Interviewer: What is the target?

Designer: The protein component of ribonuclease P, the enzyme that trims precursor tRNAs, from Micrococcales. The binder is a nanobody.

Interviewer: Here are the sequences, each numbered sequentially rather than by an antibody scheme.

Target: MLRGSRDGRRRRRAGTPFLVVHVSVPAVSATDDASSPCPRVGLVVSRAVGNAVVRNRTSRRLRSLVRERLKDLPDGTDLVVRALPPAAAASTQQLAGALDEGLARVMERVA

Starting nanobody: QVQLVESGGGLVQPGRSLRLSCAASGYSISTKSMAWYRQAPGKQRELVASISVYLKTKYADSVKGRFTISRDNGKNTVYLQMNSLKPEDTAVYYCNVDGTDYWGQGTQVTVSS

Folding the sequences together gives this model.
Amino acid sequence: MLRGSRDGRRRRRAGTPFLVVHVSVPAVSATDDASSPCPRVGLVVSRAVGNAVVRNRTSRRLRSLVRERLKDLPDGTDLVVRALPPAAAASTQQLAGALDEGLARVMERVA
Amino acid sequence: QVQLVESGGGLVQPGRSLRLSCAASGYSISTKSMAWYRQAPGKQRELVASISVYLKTKYADSVKGRFTISRDNGKNTVYLQMNSLKPEDTAVYYCNVDGTDYWGQGTQVTVSS
Repeated sequence: MLRGSRDGRRRRRAGTPFLVVHVSVPAVSATDDASSPCPRVGLVVSRAVGNAVVRNRTSRRLRSLVRERLKDLPDGTDLVVRALPPAAAASTQQLAGALDEGLARVMERVA
Repeated sequence: QVQLVESGGGLVQPGRSLRLSCAASGYSISTKSMAWYRQAPGKQRELVASISVYLKTKYADSVKGRFTISRDNGKNTVYLQMNSLKPEDTAVYYCNVDGTDYWGQGTQVTVSS
């Protein structure tokens, strides 16, 4: 049984050629109180992306790009970014563009 | 070259609603935080609401729960939905691109019985 609708959180995902963006936000915006937690982030870089050296580098590049965007995410947001195999060879500009495209698509849908 | 045009203001009775729009031209808002400010006669301009590129919102305490900021990047437009209006909301409302001196000319909102 899927958990998404049982806990009331809204979940959306968007795929790009380099990564998949998953977002989960509180279902009710009645929590306009500043007590909502800061955004939480997870990165998923599987063995399909490459060996440990490649995965660690991909992780570091994605973490840096995500960190720069956290201030613009609503409180209570859970963000997971999953790298796809092409991410290993992608430029920083390509990864940033994919991250921005994916975030824009998911955040518009949870609004 | 950059223009921000506010609209939707008017004279309304207390408790009613208005929806303000801010249409941008010569400038894409899709990568910028946007804000609504207001200025009542004899007072300094104050922040009312702001919205980030990924829809994080902030509100002045005096409008929380009554006002809702939103954006439509496809229309290059920002909105302010104002519900349960009070006489103290009477002001000229201005749209602003965060971190810039780009402002609209403003739209008058008057709440009076």

Where is the site?

Designer: On two target helices and an adjoining loop. The binder's CDR2 loop lies against target D72, with Y54 reaching toward L103 and K56 toward D75. Every structure and outcome here is a model's prediction, not an assay measurement.

Interviewer: Does the binder's K56T variant bind better or worse than the start?

Designer: Worse, by prediction. Lysine lies along target D72, L73 and P74 and forms a salt bridge with D75. Short, neutral threonine probably can't do either job, and the variant has no reliable pose.

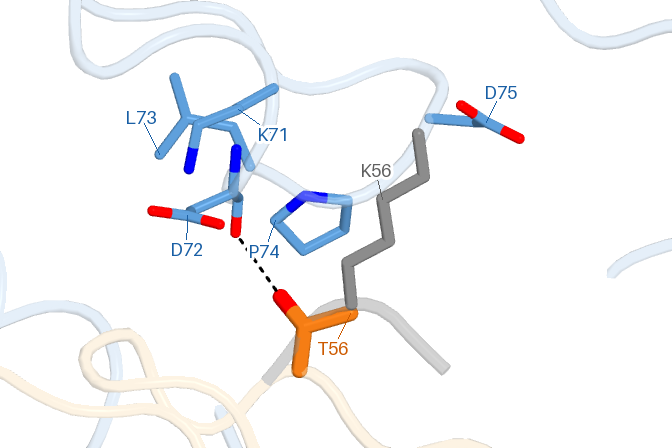
K56T beside target K71 through D75, with the old side chain gray, the new one orange and target residues blue. Throughout, dashed lines are the polar contacts of just the one model drawn; the discussion ignores those that don't recur across predictions.

Interviewer: Suppose Y54F were present. Would this be a poorer binder?

Designer: No, a far better one is predicted, and it becomes the best design so far. The ring loses its hydrogen bond to target D100 but packs against that residue and R69, still touching D72, L73, L103 and A104. Binder L55 takes over the contact with target M107. Perhaps the hydroxyl costs more to bury than its bond repays.

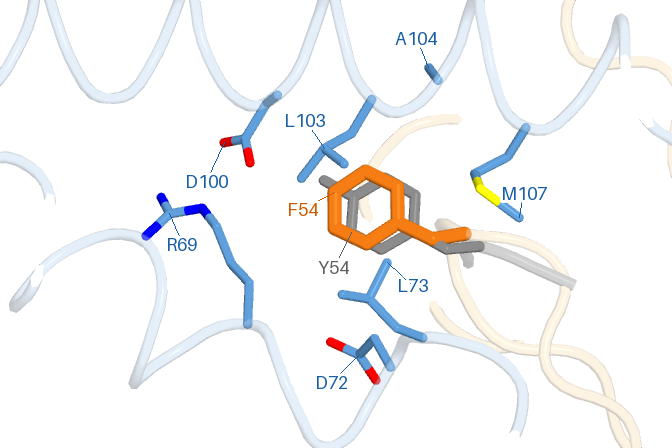
Y54F among target R69, L73, D100 and L103.

Interviewer: Is S33T with S52A an upgrade or a downgrade?

Designer: A large predicted downgrade. In CDR1, S33 grazes target D72, while threonine makes no lasting contact. Alanine at 52 loses serine's hydrogen bond to the D72 backbone, and binder V53 loses its packing, although K56 gains a backbone bond there. The missing hydroxyl may matter, but neither swap is isolated.

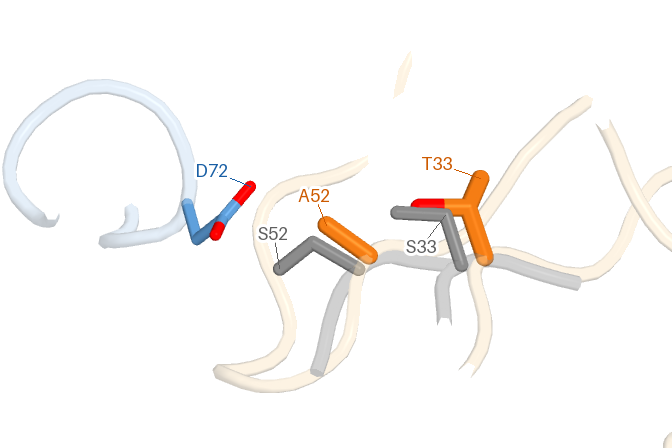
S33T and S52A near target D72.

Interviewer: Does F54M with L55V bring stronger binding?

Designer: No, predicted binding weakens sharply. Removing the ring and shortening the leucine that touches target M107 plausibly leaves too little nonpolar contact, and no convincing pose emerges.

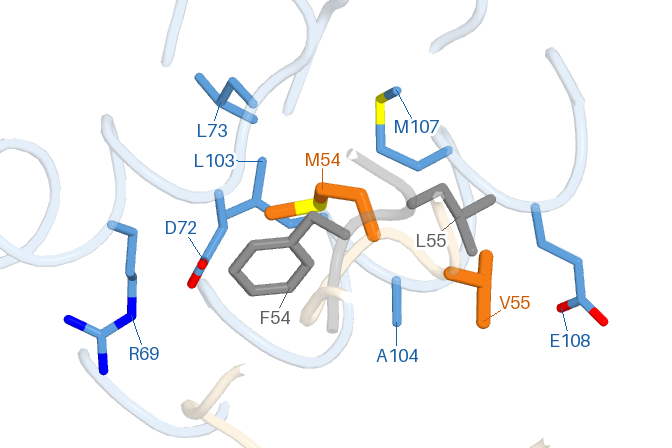
F54M and L55V near target L73, L103 and M107.

Interviewer: Is L55W likely to be harmful?

Designer: No, it's predicted to help greatly, and we keep it. Leucine touches only target M107, whereas tryptophan spreads over A104, M107, E108 and A111. Covering that largely nonpolar helix face apparently outweighs bringing the binder's own D72 near the target's like-charged E108.

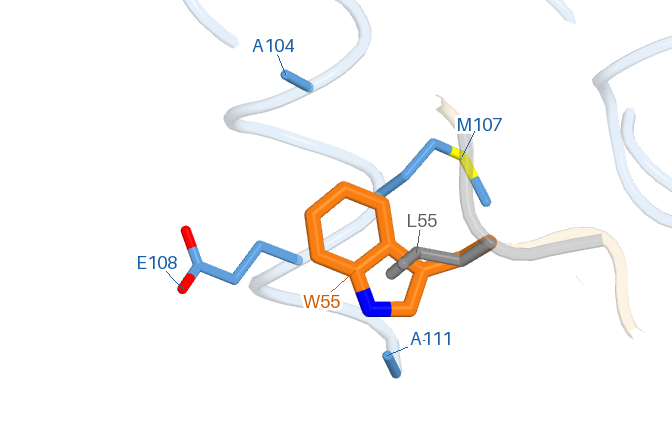
L55W with target A104, M107, E108 and A111.

Interviewer: With tryptophan in place, is F54Y better or worse?

Designer: Worse, in the model. Tyrosine regains the hydrogen bond to target D100 and touches M107, yet the plain ring wins again. An added hydrogen bond needn't be a net gain.

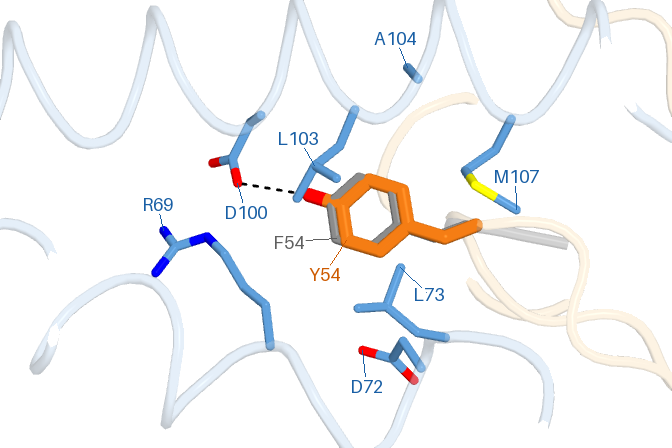
F54Y near target L73, D100 and M107.

Interviewer: Would F54M alone make a poorer binder?

Designer: Yes, much poorer by prediction. Methionine reaches target M107 but gives up R69 and D100, and binder W55 loses target A104. A flexible chain seems to fill this spot less well than a flat ring.

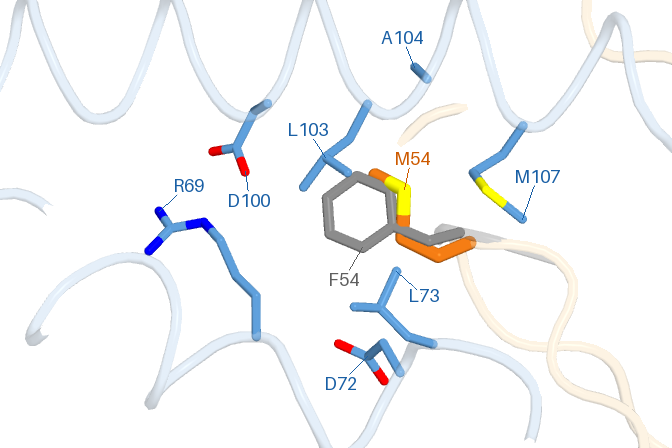
F54M among target R69, D100, A104 and M107.

Interviewer: Is K56M an upgrade or a downgrade?

Designer: A steep computed downgrade, with no dependable pose. Methionine is nearly long enough to mimic lysine's packing on target D72, L73 and P74. That suggests the charged tip matters beside this acidic loop, even though the best design so far shows no salt bridge from it.

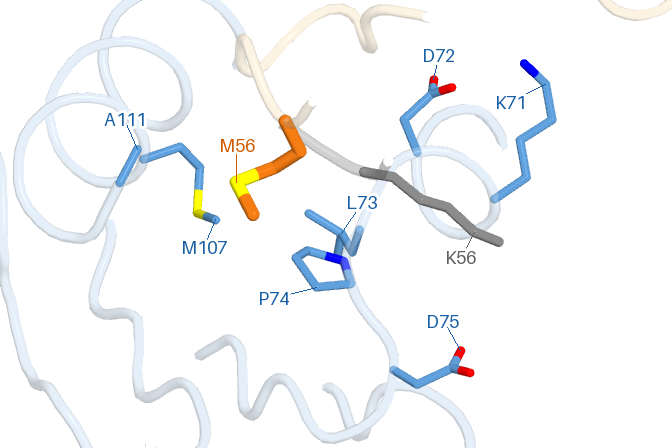
K56M beside target D72, L73, P74 and D75.

Interviewer: Does S33V with K56D strengthen binding?

Designer: No, modelled binding falls a long way, and the pose is uncertain. Aspartate would put negative charge near target D72 and D75, while valine offers D72 no polar partner. Repulsion is plausible, though the swaps come together.

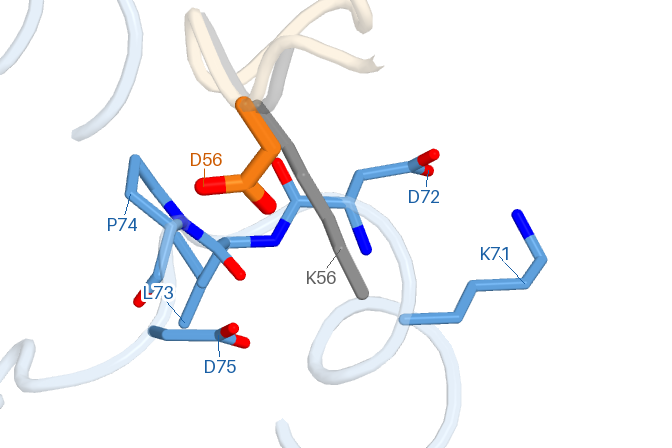
K56D, with the variant laid onto the earlier design's pose, beside target K71 through D75.

Interviewer: Is W55H with K56F likely to do harm?

Designer: Yes, serious harm is predicted, and the model can't place the binder with confidence. Histidine offers the target helix a smaller ring, and phenylalanine removes the charge beside the loop. Either could be responsible.

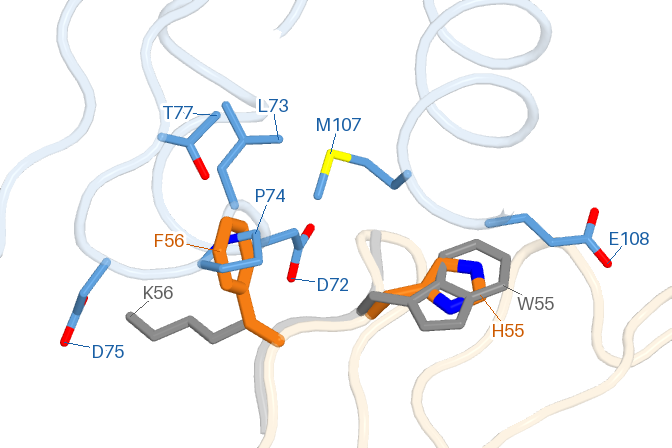
W55H and K56F, laid onto the earlier design's pose, near target P74, D75, M107 and E108.

Interviewer: Is K56Y better or worse than the best design so far?

Designer: Far worse, the prediction says, again without a trustworthy pose. A ring tipped with a hydroxyl apparently can't replace a slender, positive chain along target D72 to P74.

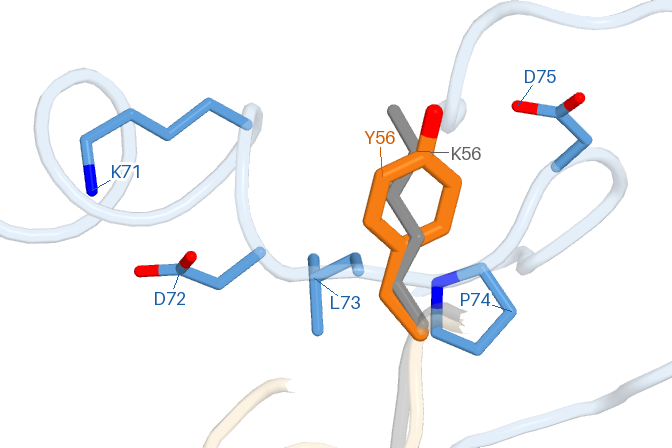
K56Y, laid onto the earlier design's pose, beside target K71 through D75.

Interviewer: Suppose we had S33N and V53R. A poorer binder?

Designer: No, a better one is expected, and both swaps carry forward. Asparagine hydrogen-bonds to target D72, which serine only brushes. Arginine keeps valine's packing there and adds salt bridges to D72 and D100, despite the positive R69 and K71 nearby. Binder K56 also bonds to the target's K71 backbone and regains D75. Pairing up those acids probably helps, but I can't divide the credit.

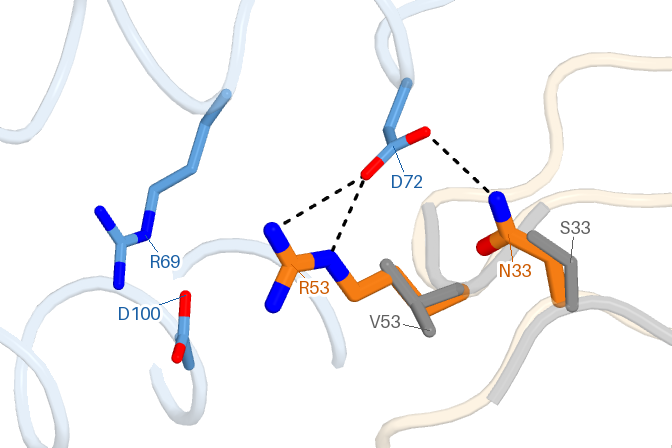
S33N and V53R with target R69, D72 and D100.

Interviewer: W55N: upgrade or downgrade?

Designer: A predicted downgrade. Asparagine only skims target P74, M107, E108 and A111. It's presumably too small and polar to cover the helix as tryptophan does.

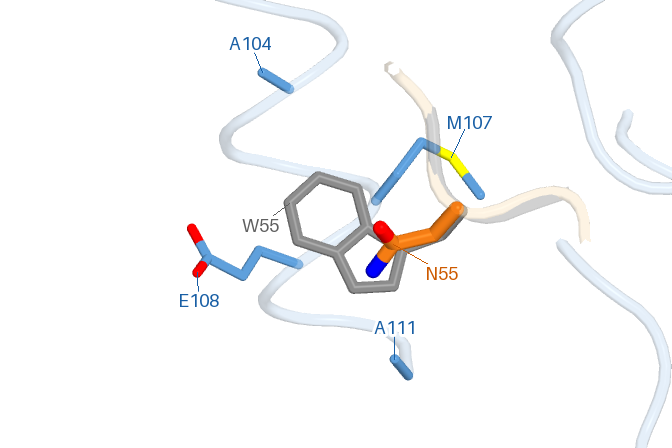
W55N near target A104, M107, E108 and A111.

Interviewer: Does R53T with F54Y bring stronger binding?

Designer: No, computed binding is much weaker. Threonine forfeits arginine's salt bridges and hardly reaches target D72, while tyrosine bonds to D100 again. F54Y alone is already unfavorable in an earlier design, so I can't pin the whole drop on losing arginine.

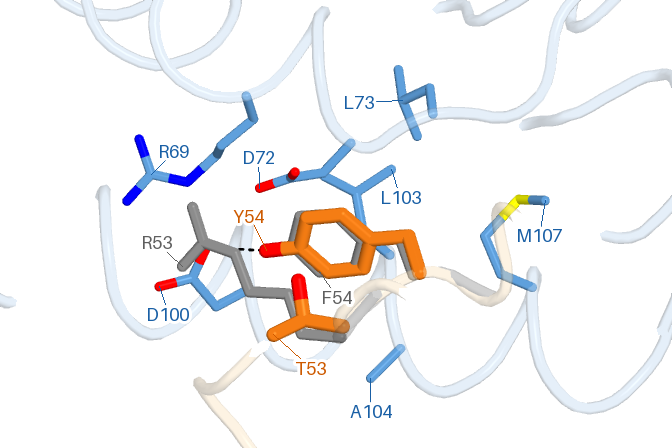
R53T and F54Y near target R69, D72 and D100.

Interviewer: Is K58N likely to be harmful?

Designer: No, the prediction is about neutral, so K58 stays. Neither side chain holds a contact with the target. Binder K56 loses its salt bridge to target D75, suggesting that this particular pairing is dispensable.

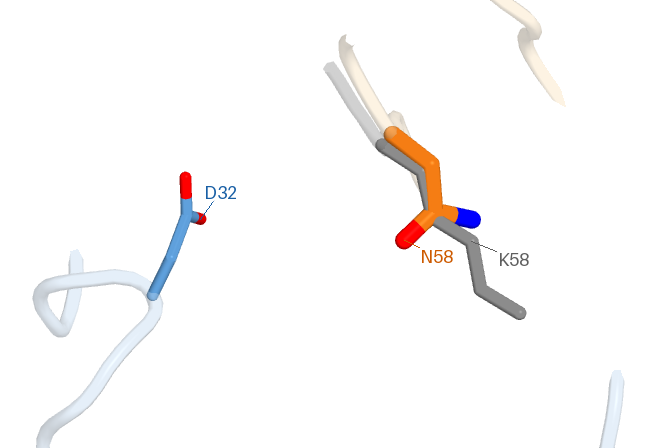
K58N with target D32.

Interviewer: Does F54W bind better or worse?

Designer: Worse, as modelled. The larger ring keeps phenylalanine's contacts and adds target A104 and M107, but binder W55 loses A104. The neighboring tryptophans may compete for room.

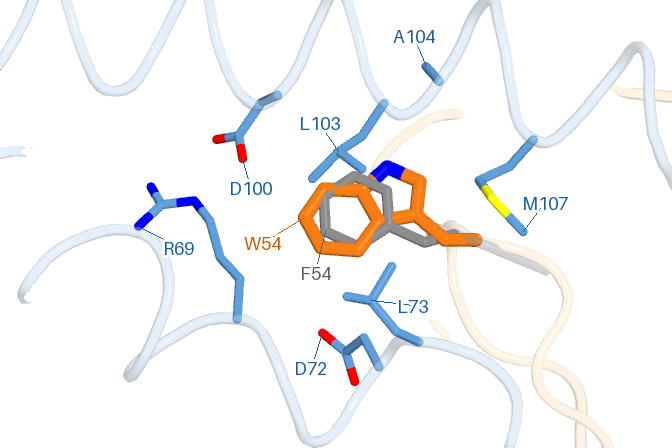
F54W among target L73, L103, A104 and M107.

Interviewer: Would R53H with T57H make a poorer binder?

Designer: Yes, poorer by prediction. Histidine at 53 packs against and hydrogen-bonds to target D72, but the salt bridges to D72 and D100 vanish. Position 57, previously without a steady contact, gains a backbone hydrogen bond to target D32. That may not repay the lost charge, though neither swap is tested alone.

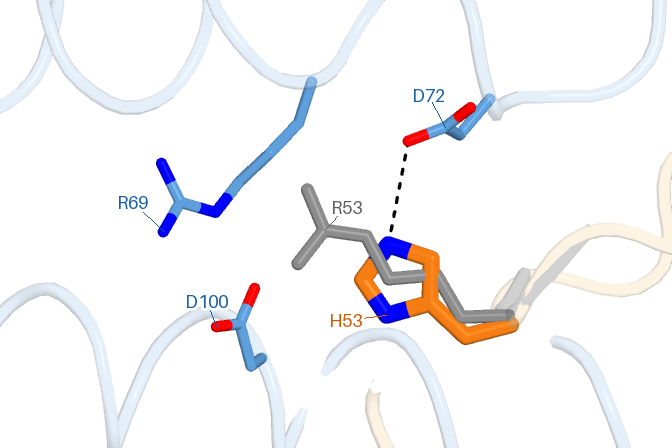
R53H with target R69, D72 and D100.

Interviewer: Which design is best overall?

Designer: The one carrying S33N, V53R, Y54F and L55W. It's predicted to bind far better than the start, with a confident interface that also pairs framework K64 with target D32.

Final sequence: QVQLVESGGGLVQPGRSLRLSCAASGYSISTKNMAWYRQAPGKQRELVASISRFWKTKYADSVKGRFTISRDNGKNTVYLQMNSLKPEDTAVYYCNVDGTDYWGQGTQVTVSS

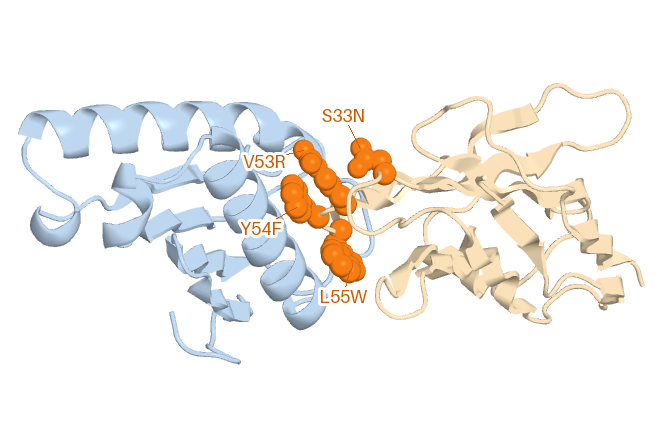
The whole final complex, with the target pale blue, the binder pale orange and the side chains that differ from the start as orange spheres.

Interviewer: So what does this target want from a binder?

Designer: The predictions favor an interface carried by binder positions 52 to 56. At 54 they favor phenylalanine against target L73 and L103, over tyrosine, methionine or tryptophan. At 55 they favor tryptophan's broad surface across the target helix from A104 to A111. At 56 they favor lysine along the acidic loop, where every replacement tried leaves the pose in doubt.

Around target D72 and D100, they favor hydrogen-bond donors and positive charge from binder N33, S52 and R53, though that evidence comes from paired swaps. They disfavor shrinking 55, removing the charge at 56, or giving up a well-fitting ring at 54 for an extra hydrogen bond or more bulk.